Interviewer: The target is a phage-related protein from Xanthomonadaceae, possibly just one domain of it: MSADAIFADAAVDLFAEQGVPATVRRGKDAPVAVTIIVQRNQERLGNYGVAVSCVDTVAFLVAAWTPQSGDVVVWTDLLGTHTRKVDGLPANDGFVATAVLHG

The starting design is an 85-residue minibinder: EEIIEEAREFAERRGFKAEKIEYDKKTGTLTLTLSEDGGTKRFIVRRLKDDVDDVDILKAFIAAIYLFKTRVSFEFKGFEIFIIN

Structure prediction before any mutation:
Amino acid sequence: MSADAIFADAAVDLFAEQGVPATVRRGKDAPVAVTIIVQRNQERLGNYGVAVSCVDTVAFLVAAWTPQSGDVVVWTDLLGTHTRKVDGLPANDGFVATAVLHG
Amino acid sequence: EEIIEEAREFAERRGFKAEKIEYDKKTGTLTLTLSEDGGTKRFIVRRLKDDVDDVDILKAFIAAIYLFKTRVSFEFKGFEIFIIN
Repeated sequence: MSADAIFADAAVDLFAEQGVPATVRRGKDAPVAVTIIVQRNQERLGNYGVAVSCVDTVAFLVAAWTPQSGDVVVWTDLLGTHTRKVDGLPANDGFVATAVLHG
Repeated sequence: EEIIEEAREFAERRGFKAEKIEYDKKTGTLTLTLSEDGGTKRFIVRRLKDDVDDVDILKAFIAAIYLFKTRVSFEFKGFEIFIIN
């Protein structure tokens, strides 16, 4: 099994374990069901005394969806239903693409 | 062994230099000391279940690489992961 095949399979397992169901929409196209990983920065004031970052991100499996600026992502968690827009150019390593969410 | 080499390859493709990789099969613990841009991070991936294979521990490390910016500890597929700056 090639290294890329192992890494791709690991990304699938990551999203199966840590992902949540969502929809993503581009322009006027119909929404597409996807699995995403949402990361919200937590403040870490301990040894460093300042917060590192205050942005939220959403990650996608590249095989399922390759995000672009302006994509609208909708998901539901214990805090309710969230509608957020992809901001800027996502970071894409061929397995997982991670996008910053607009404020 | 294969788990060490695959972990090194993944870490290097993500921009880390693998300073040290240790795998203790008795405890099921994979420890990686990785550096980037003058900083060093230590990833500790520890088995919580008795019967896990090398591919699963590698996958737990890969999960840690995707999640380390916003997490310092979490569980993944029967592993406990710690990330220390």

Where do they meet?

Designer: The binder covers a helical stretch of the target from Ala3 to Gln18, along with nearby strand and loop residues such as Gln39, Asp93 and Val96. Every structure and shift in binding here is computed, not measured. Each mutant is compared with the template, the best design so far.

Interviewer: With lysine in place of the binder's Glu9 and alanine in place of Lys59, is binding tighter or looser?

Designer: Far looser, by prediction, and no reliable pose emerges. In the template, Glu9 on helix 1 rests against the target's Phe7, while Lys59 on helix 2 lies over Ala10 and forms salt bridges with Asp9 and Asp13. Alanine cannot supply those bridges, but either change could be responsible.

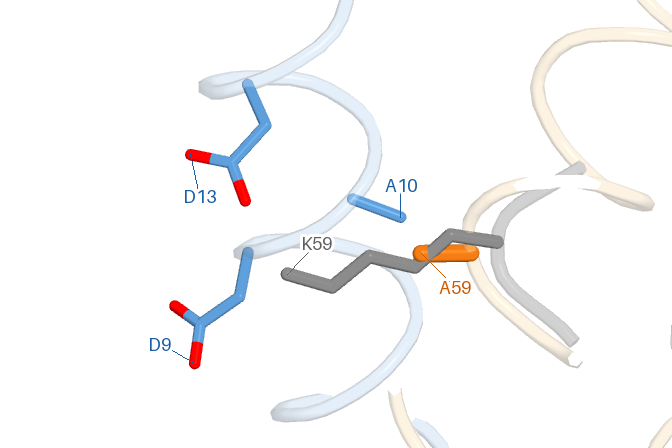
Alanine in place of Lys59 near the target's Asp9, Ala10 and Asp13, with the old side chain gray, the new one orange and target residues blue. Each close-up shows one of several predicted models, with close polar atoms joined by dashes; the text counts only contacts that most of the models share.

Interviewer: Does binding survive arginine in place of Lys77?

Designer: Yes, it is predicted to stay about the same. This loop residue keeps its salt bridge to the target's Asp13, though it loses contact with Glu17. Either positive side chain seems to serve. With no gain, the template keeps lysine.

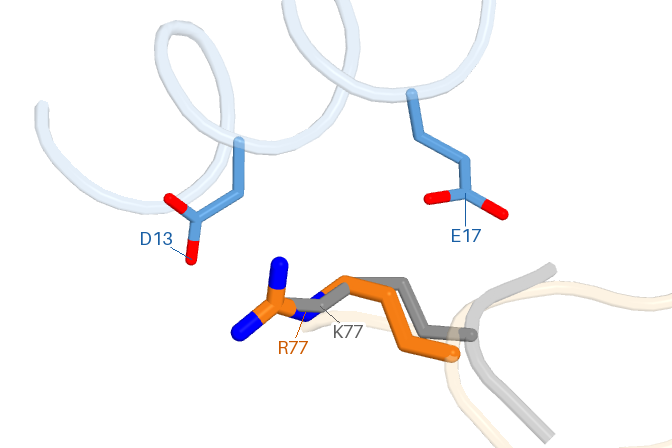
Arginine in place of Lys77, with the target's Asp13 and Glu17.

Interviewer: Weaker or stronger with tryptophan in place of Glu9?

Designer: Much weaker, the prediction says. Tryptophan still meets the target's Phe7 and reaches Ala3 as well, so the contacts don't explain the loss. Touching more of the target is no guarantee of a better design.

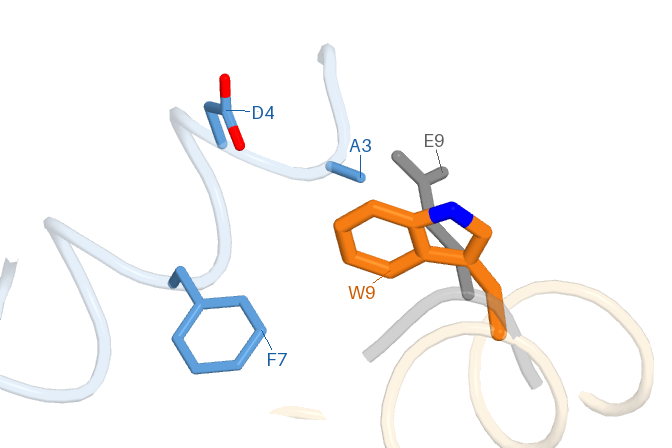
Tryptophan in place of Glu9, with the target's Ala3, Asp4 and Phe7.

Interviewer: Does arginine in place of Glu6 tighten or loosen the hold?

Designer: It tightens the predicted hold. On helix 1, glutamate only grazes the target's Ala3, Ile6 and Phe7. Arginine settles against Ala3 and hydrogen-bonds to the backbone of Met1, so it probably makes better use of that end of the target helix. This mutant becomes the template.

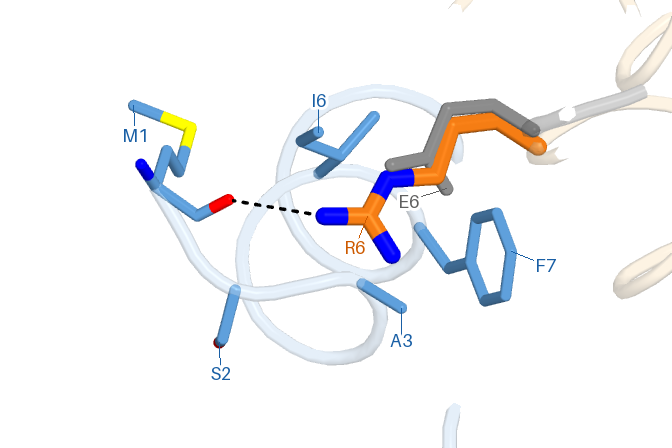
Arginine in place of Glu6, with the target's Met1, Ala3, Ile6 and Phe7.

Interviewer: Does binding stay intact with glutamine in place of Arg13?

Designer: No, computed binding falls sharply. Arg13, also on helix 1, pairs with the target's Asp4 and lies against Phe7. Glutamine is shorter and neutral, forms no salt bridge and only brushes the ring. New contacts elsewhere apparently cannot compensate.

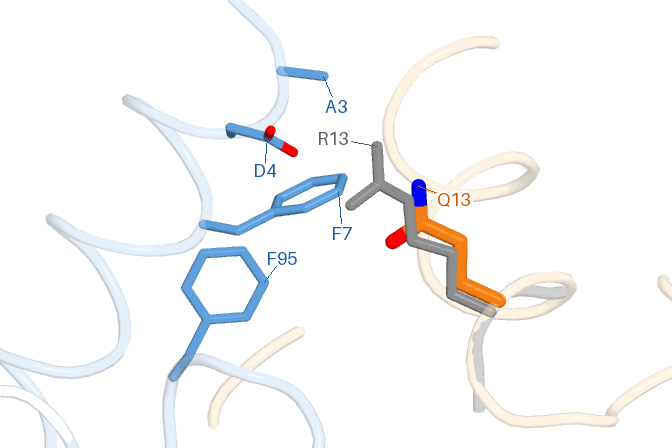
Glutamine in place of Arg13, with the target's Ala3, Asp4, Phe7 and Phe95.

Interviewer: And asparagine in place of its neighbour Arg14, weaker or stronger?

Designer: Neither, as modelled. The salt bridge to the target's Asp93 gives way to a hydrogen bond and close contact with the same residue. Although the binder's Arg13 and Leu67 lose some packing, a neutral polar partner for Asp93 appears sufficient. The template stays.

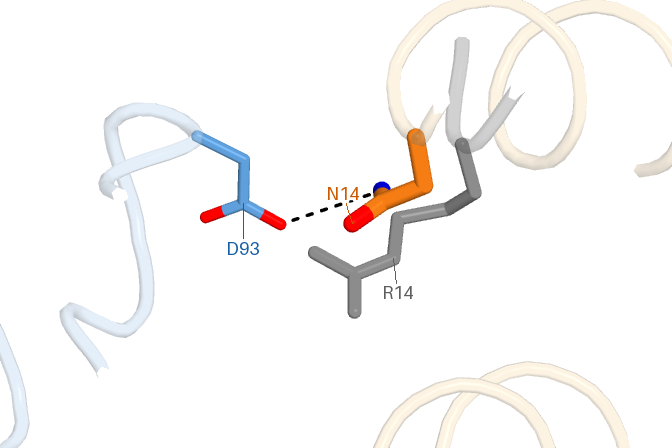
Asparagine in place of Arg14, with the target's Asp93.

Interviewer: How does the mutant with arginine in place of Lys59 compare?

Designer: It is expected to bind far more loosely. Arginine keeps the salt bridges to the target's Asp9 and Asp13, but no longer packs against Asp9, and the binder's Tyr66 loses a backbone hydrogen bond to the target's Gln39. Perhaps the broader tip fits poorly here. Charge alone seems insufficient.

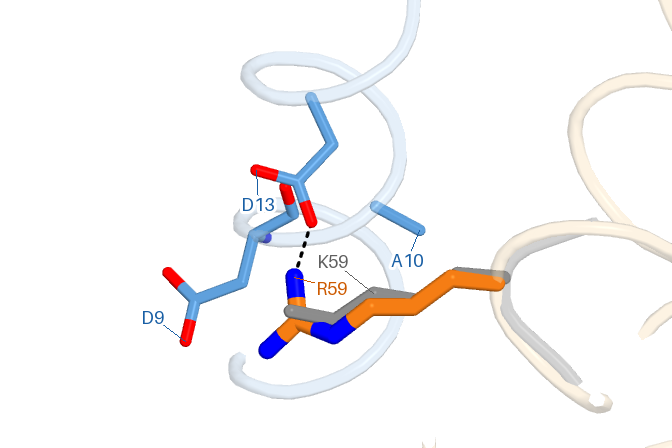
Arginine in place of Lys59, with the target's Asp9, Ala10 and Asp13.

Interviewer: Does binding withstand isoleucine in place of Arg14 together with arginine in place of Phe76?

Designer: No, it weakens greatly in the prediction. Isoleucine touches the target's Asp93 but cannot pair with its charge. Phe76, on a binder strand, covers the target's Asp13, Leu14 and Glu17, and arginine trades all that for a salt bridge to Glu17. Hydrogen bonds to the target's Gln39 also go. Losing the aromatic cover is a plausible cause, though neither change is isolated.

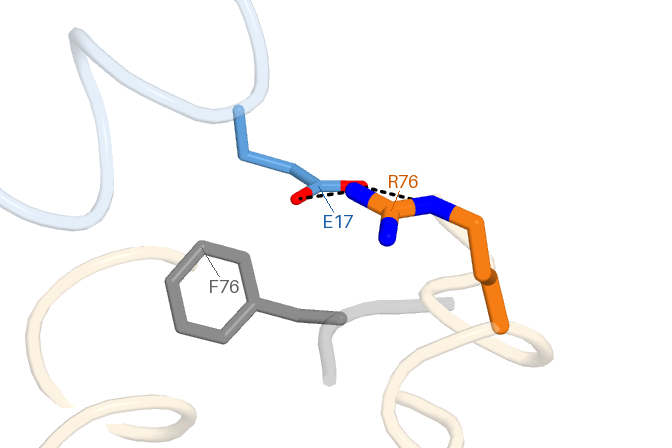
Arginine in place of Phe76 near the target's Glu17, with the old binder laid onto the new pose.

Interviewer: Stronger or weaker with methionine in place of Glu75 and glutamate in place of Lys77?

Designer: Far weaker, by calculation. Position 75 hardly reaches the target's Gln18 with either side chain. At 77, the salt bridge to Asp13 disappears and a negative charge sits close to the target's Asp13 and Glu17. Repulsion is the likelier explanation, but methionine may contribute.

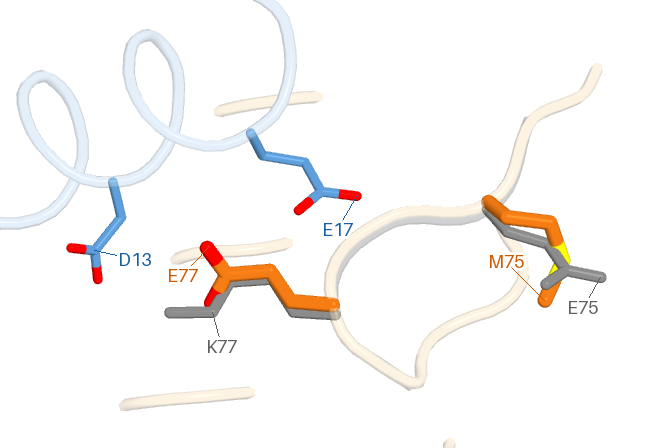
Glutamate in place of Lys77 and methionine in place of Glu75, with the target's Asp13 and Glu17.

Interviewer: Does leucine in place of Lys59, with glutamate in place of Arg71, bind more tightly or more loosely?

Designer: Much more loosely, in the model, which finds no dependable pose. Leucine cannot form Lys59's salt bridges, and the second change removes the loop arginine that hydrogen-bonds to the target's Gln18. I cannot divide the loss between them.

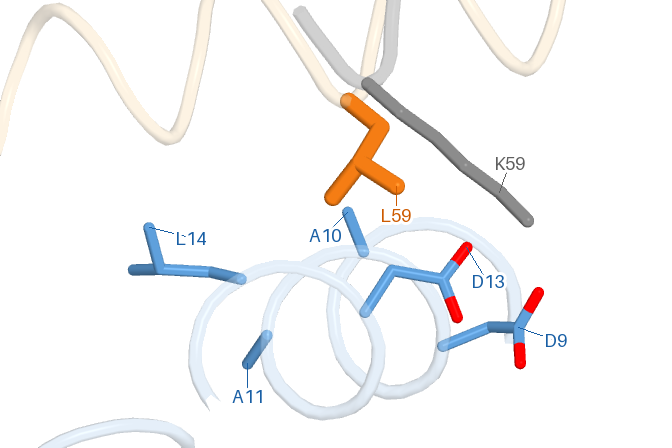
Leucine in place of Lys59 near the target's Asp9, Ala10 and Asp13, with the mutant laid onto the earlier design's pose.

Interviewer: Does binding hold up with valine in place of Phe10?

Designer: No, it is predicted to weaken. Valine on helix 1 still touches the target's Phe7, but offers less surface than a ring. The surrounding contacts shift: the binder's Leu58 and Ile62 now meet the target's Ile6, while Lys59 loses its bridge to Asp9. The larger side chain may help seat both helices.

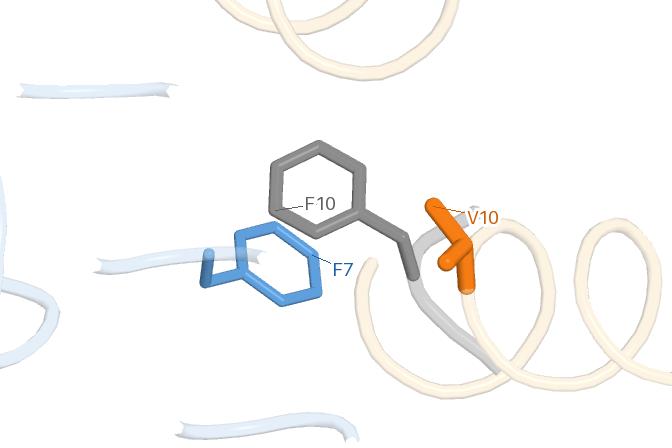
Valine in place of Phe10, with the target's Phe7.

Interviewer: Weaker or stronger with alanine in place of Arg6 and lysine in place of Arg13?

Designer: Predicted binding is much weaker. Alanine gives up the target's Met1 and Ala3 and only skims Phe7. Lysine keeps the bridge to Asp4 but loses the packing against Phe7, and the binder's Glu9 now lies near Asp4, a like charge. Both changes strip away contact, so either could matter.

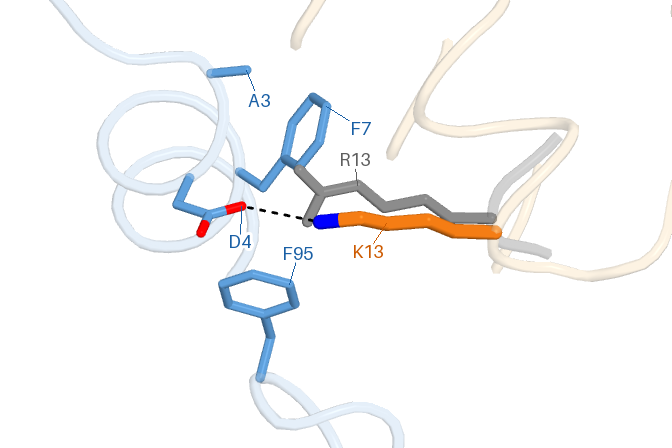
Lysine in place of Arg13, with the target's Ala3, Asp4, Phe7 and Phe95.

Interviewer: Is the grip tighter or looser with lysine in place of Leu58?

Designer: The computed grip is far looser, with no trustworthy pose. Leu58 on helix 2 makes only glancing contact with the target's Ile6, so lost contact explains little. A charge may be unwelcome beside that nonpolar residue, or may disturb the binder's own packing.

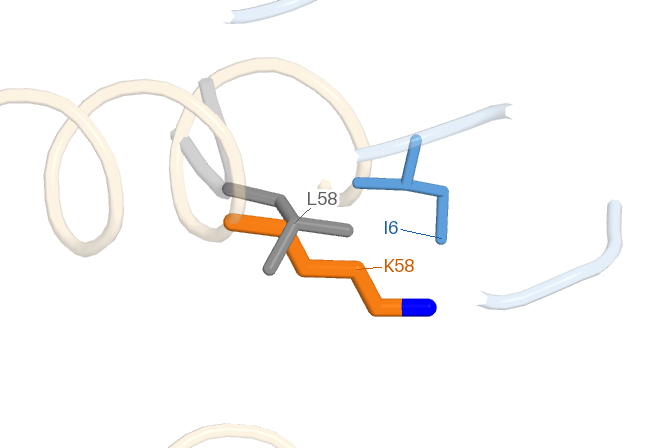
Lysine in place of Leu58, with the target's Ile6.

Interviewer: Does binding survive asparagine in place of Arg71?

Designer: No, the prediction drops steeply. The shorter asparagine loses the hydrogen bond to the target's Gln18 and finds no lasting partner. The binder's Tyr66 and Thr70 also let go of the target's Gln39, although Leu67 gains a backbone hydrogen bond there. Arginine's reach may steady this whole loop.

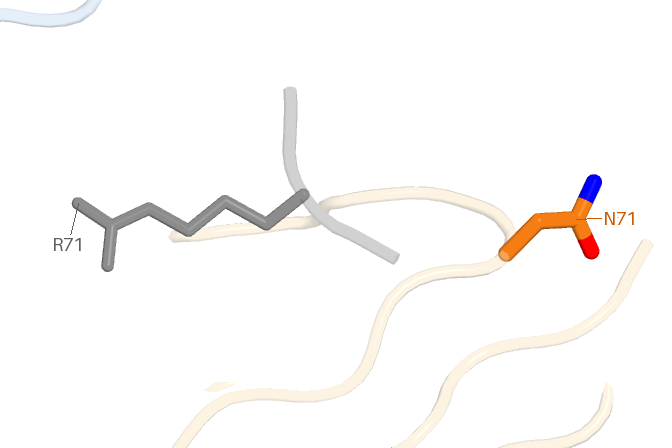
Asparagine in place of Arg71, with the old binder laid onto the new pose and no target residue close enough to draw.

Interviewer: Stronger or weaker with methionine in place of Glu2 and leucine in place of Arg6?

Designer: Stronger, as predicted. Leucine gives up the hydrogen bond to the target's Met1 but rests against both Ala3 and Phe7, a good match for a nonpolar side chain. Position 2 has no lasting target contact before or after. That points toward leucine, without isolating it, and both changes enter the template.

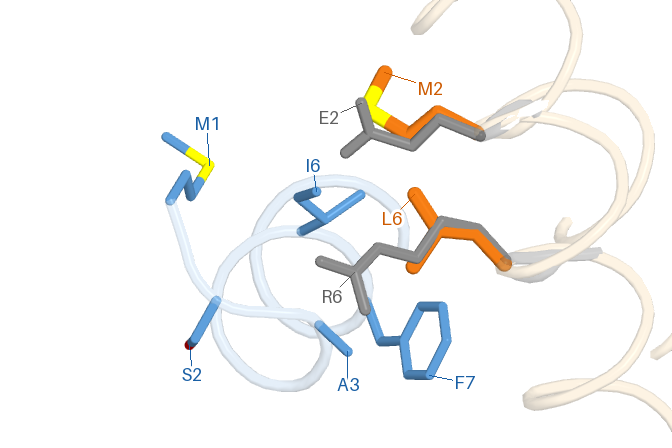
Leucine in place of Arg6 and methionine in place of Glu2, with the target's Met1, Ala3, Ile6 and Phe7.

Interviewer: Does methionine in place of Phe74 tighten or loosen binding?

Designer: It loosens the modelled binding. Neither side chain at this strand position stays in contact with the target, yet the binder's Tyr66, Phe76 and Lys77 each lose some contact. Phe74 may support the interface from within the binder.

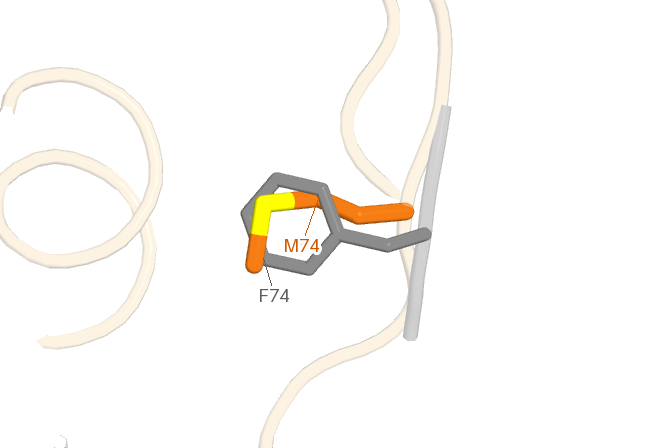
Methionine in place of Phe74, with no target residue close enough to draw.

Interviewer: Is binding preserved with proline in place of Val72?

Designer: Yes, it is expected to be about equal. Neither residue holds a contact with the target, and the loop seems to accept proline's restricted backbone. The template keeps valine.

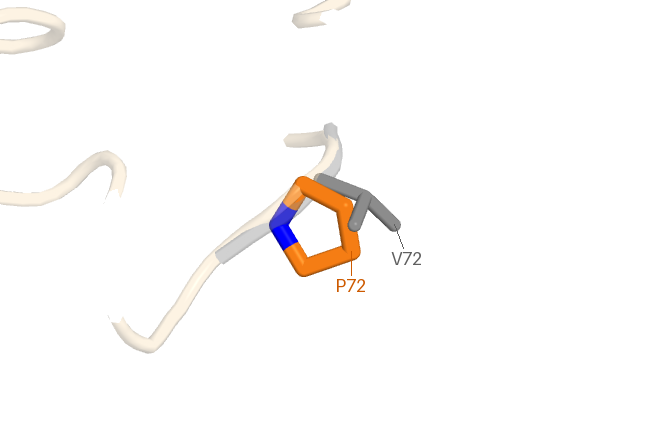
Proline in place of Val72, with no target residue close enough to draw.

Interviewer: Weaker or stronger with arginine in place of both the binder's Gly39 and Lys77?

Designer: Neither, by prediction. Glycine in this loop has no stable target contact, and arginine merely grazes the target's Leu45 and Gly49. Arg77 keeps the bridge to Asp13, as it does on its own. The binder's Leu67 gains some packing while Phe76 loses some, and neither change is carried forward.

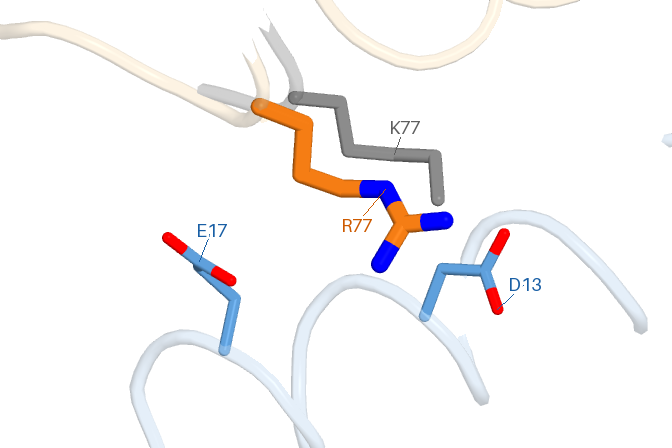
Arginine in place of Lys77, with the target's Asp13 and Glu17.

Interviewer: Which design comes out best overall?

Designer: The one with methionine in place of Glu2 and leucine in place of the original Glu6. Its predicted binding is far better than the starting design's, and its interface is modelled with confidence. Its sequence is: EMIIELAREFAERRGFKAEKIEYDKKTGTLTLTLSEDGGTKRFIVRRLKDDVDDVDILKAFIAAIYLFKTRVSFEFKGFEIFIIN

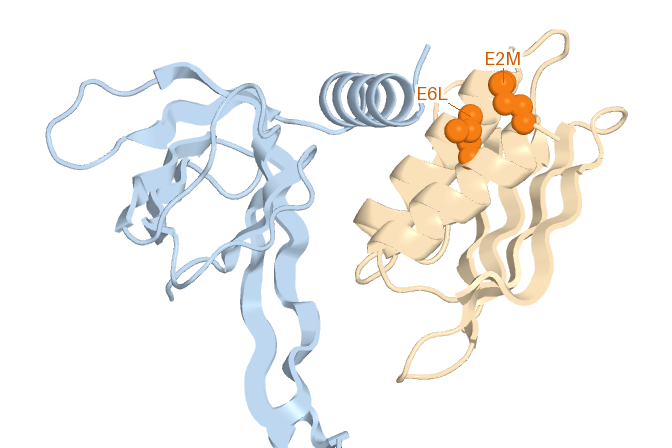
The whole final complex, with the target pale blue, the binder pale orange and the side chains that differ from the start as orange spheres.

Interviewer: What does this target want from a binder?

Designer: The predictions favor enclosing the target's Phe7 with the binder's Leu6, Glu9, Phe10, Arg13 and Ile62, and covering its Leu14 with the aromatic Tyr66 and Phe76. Around those patches they favor positive side chains facing the target's acids: arginine at 13 for Asp4, lysine specifically at 59 for Asp9 and Asp13, and lysine or arginine at 77 for Asp13. Asp93 accepts arginine or asparagine at 14. In the binder's loop, Arg71 reaches the target's Gln18 and Thr70 hydrogen-bonds to Gln39.

They disfavor tryptophan at 9, shorter side chains at 10, 13 or 71, and probably a negative charge at 77. They also favor keeping Leu58 and Phe74, which seem to matter despite having little or no contact with the target.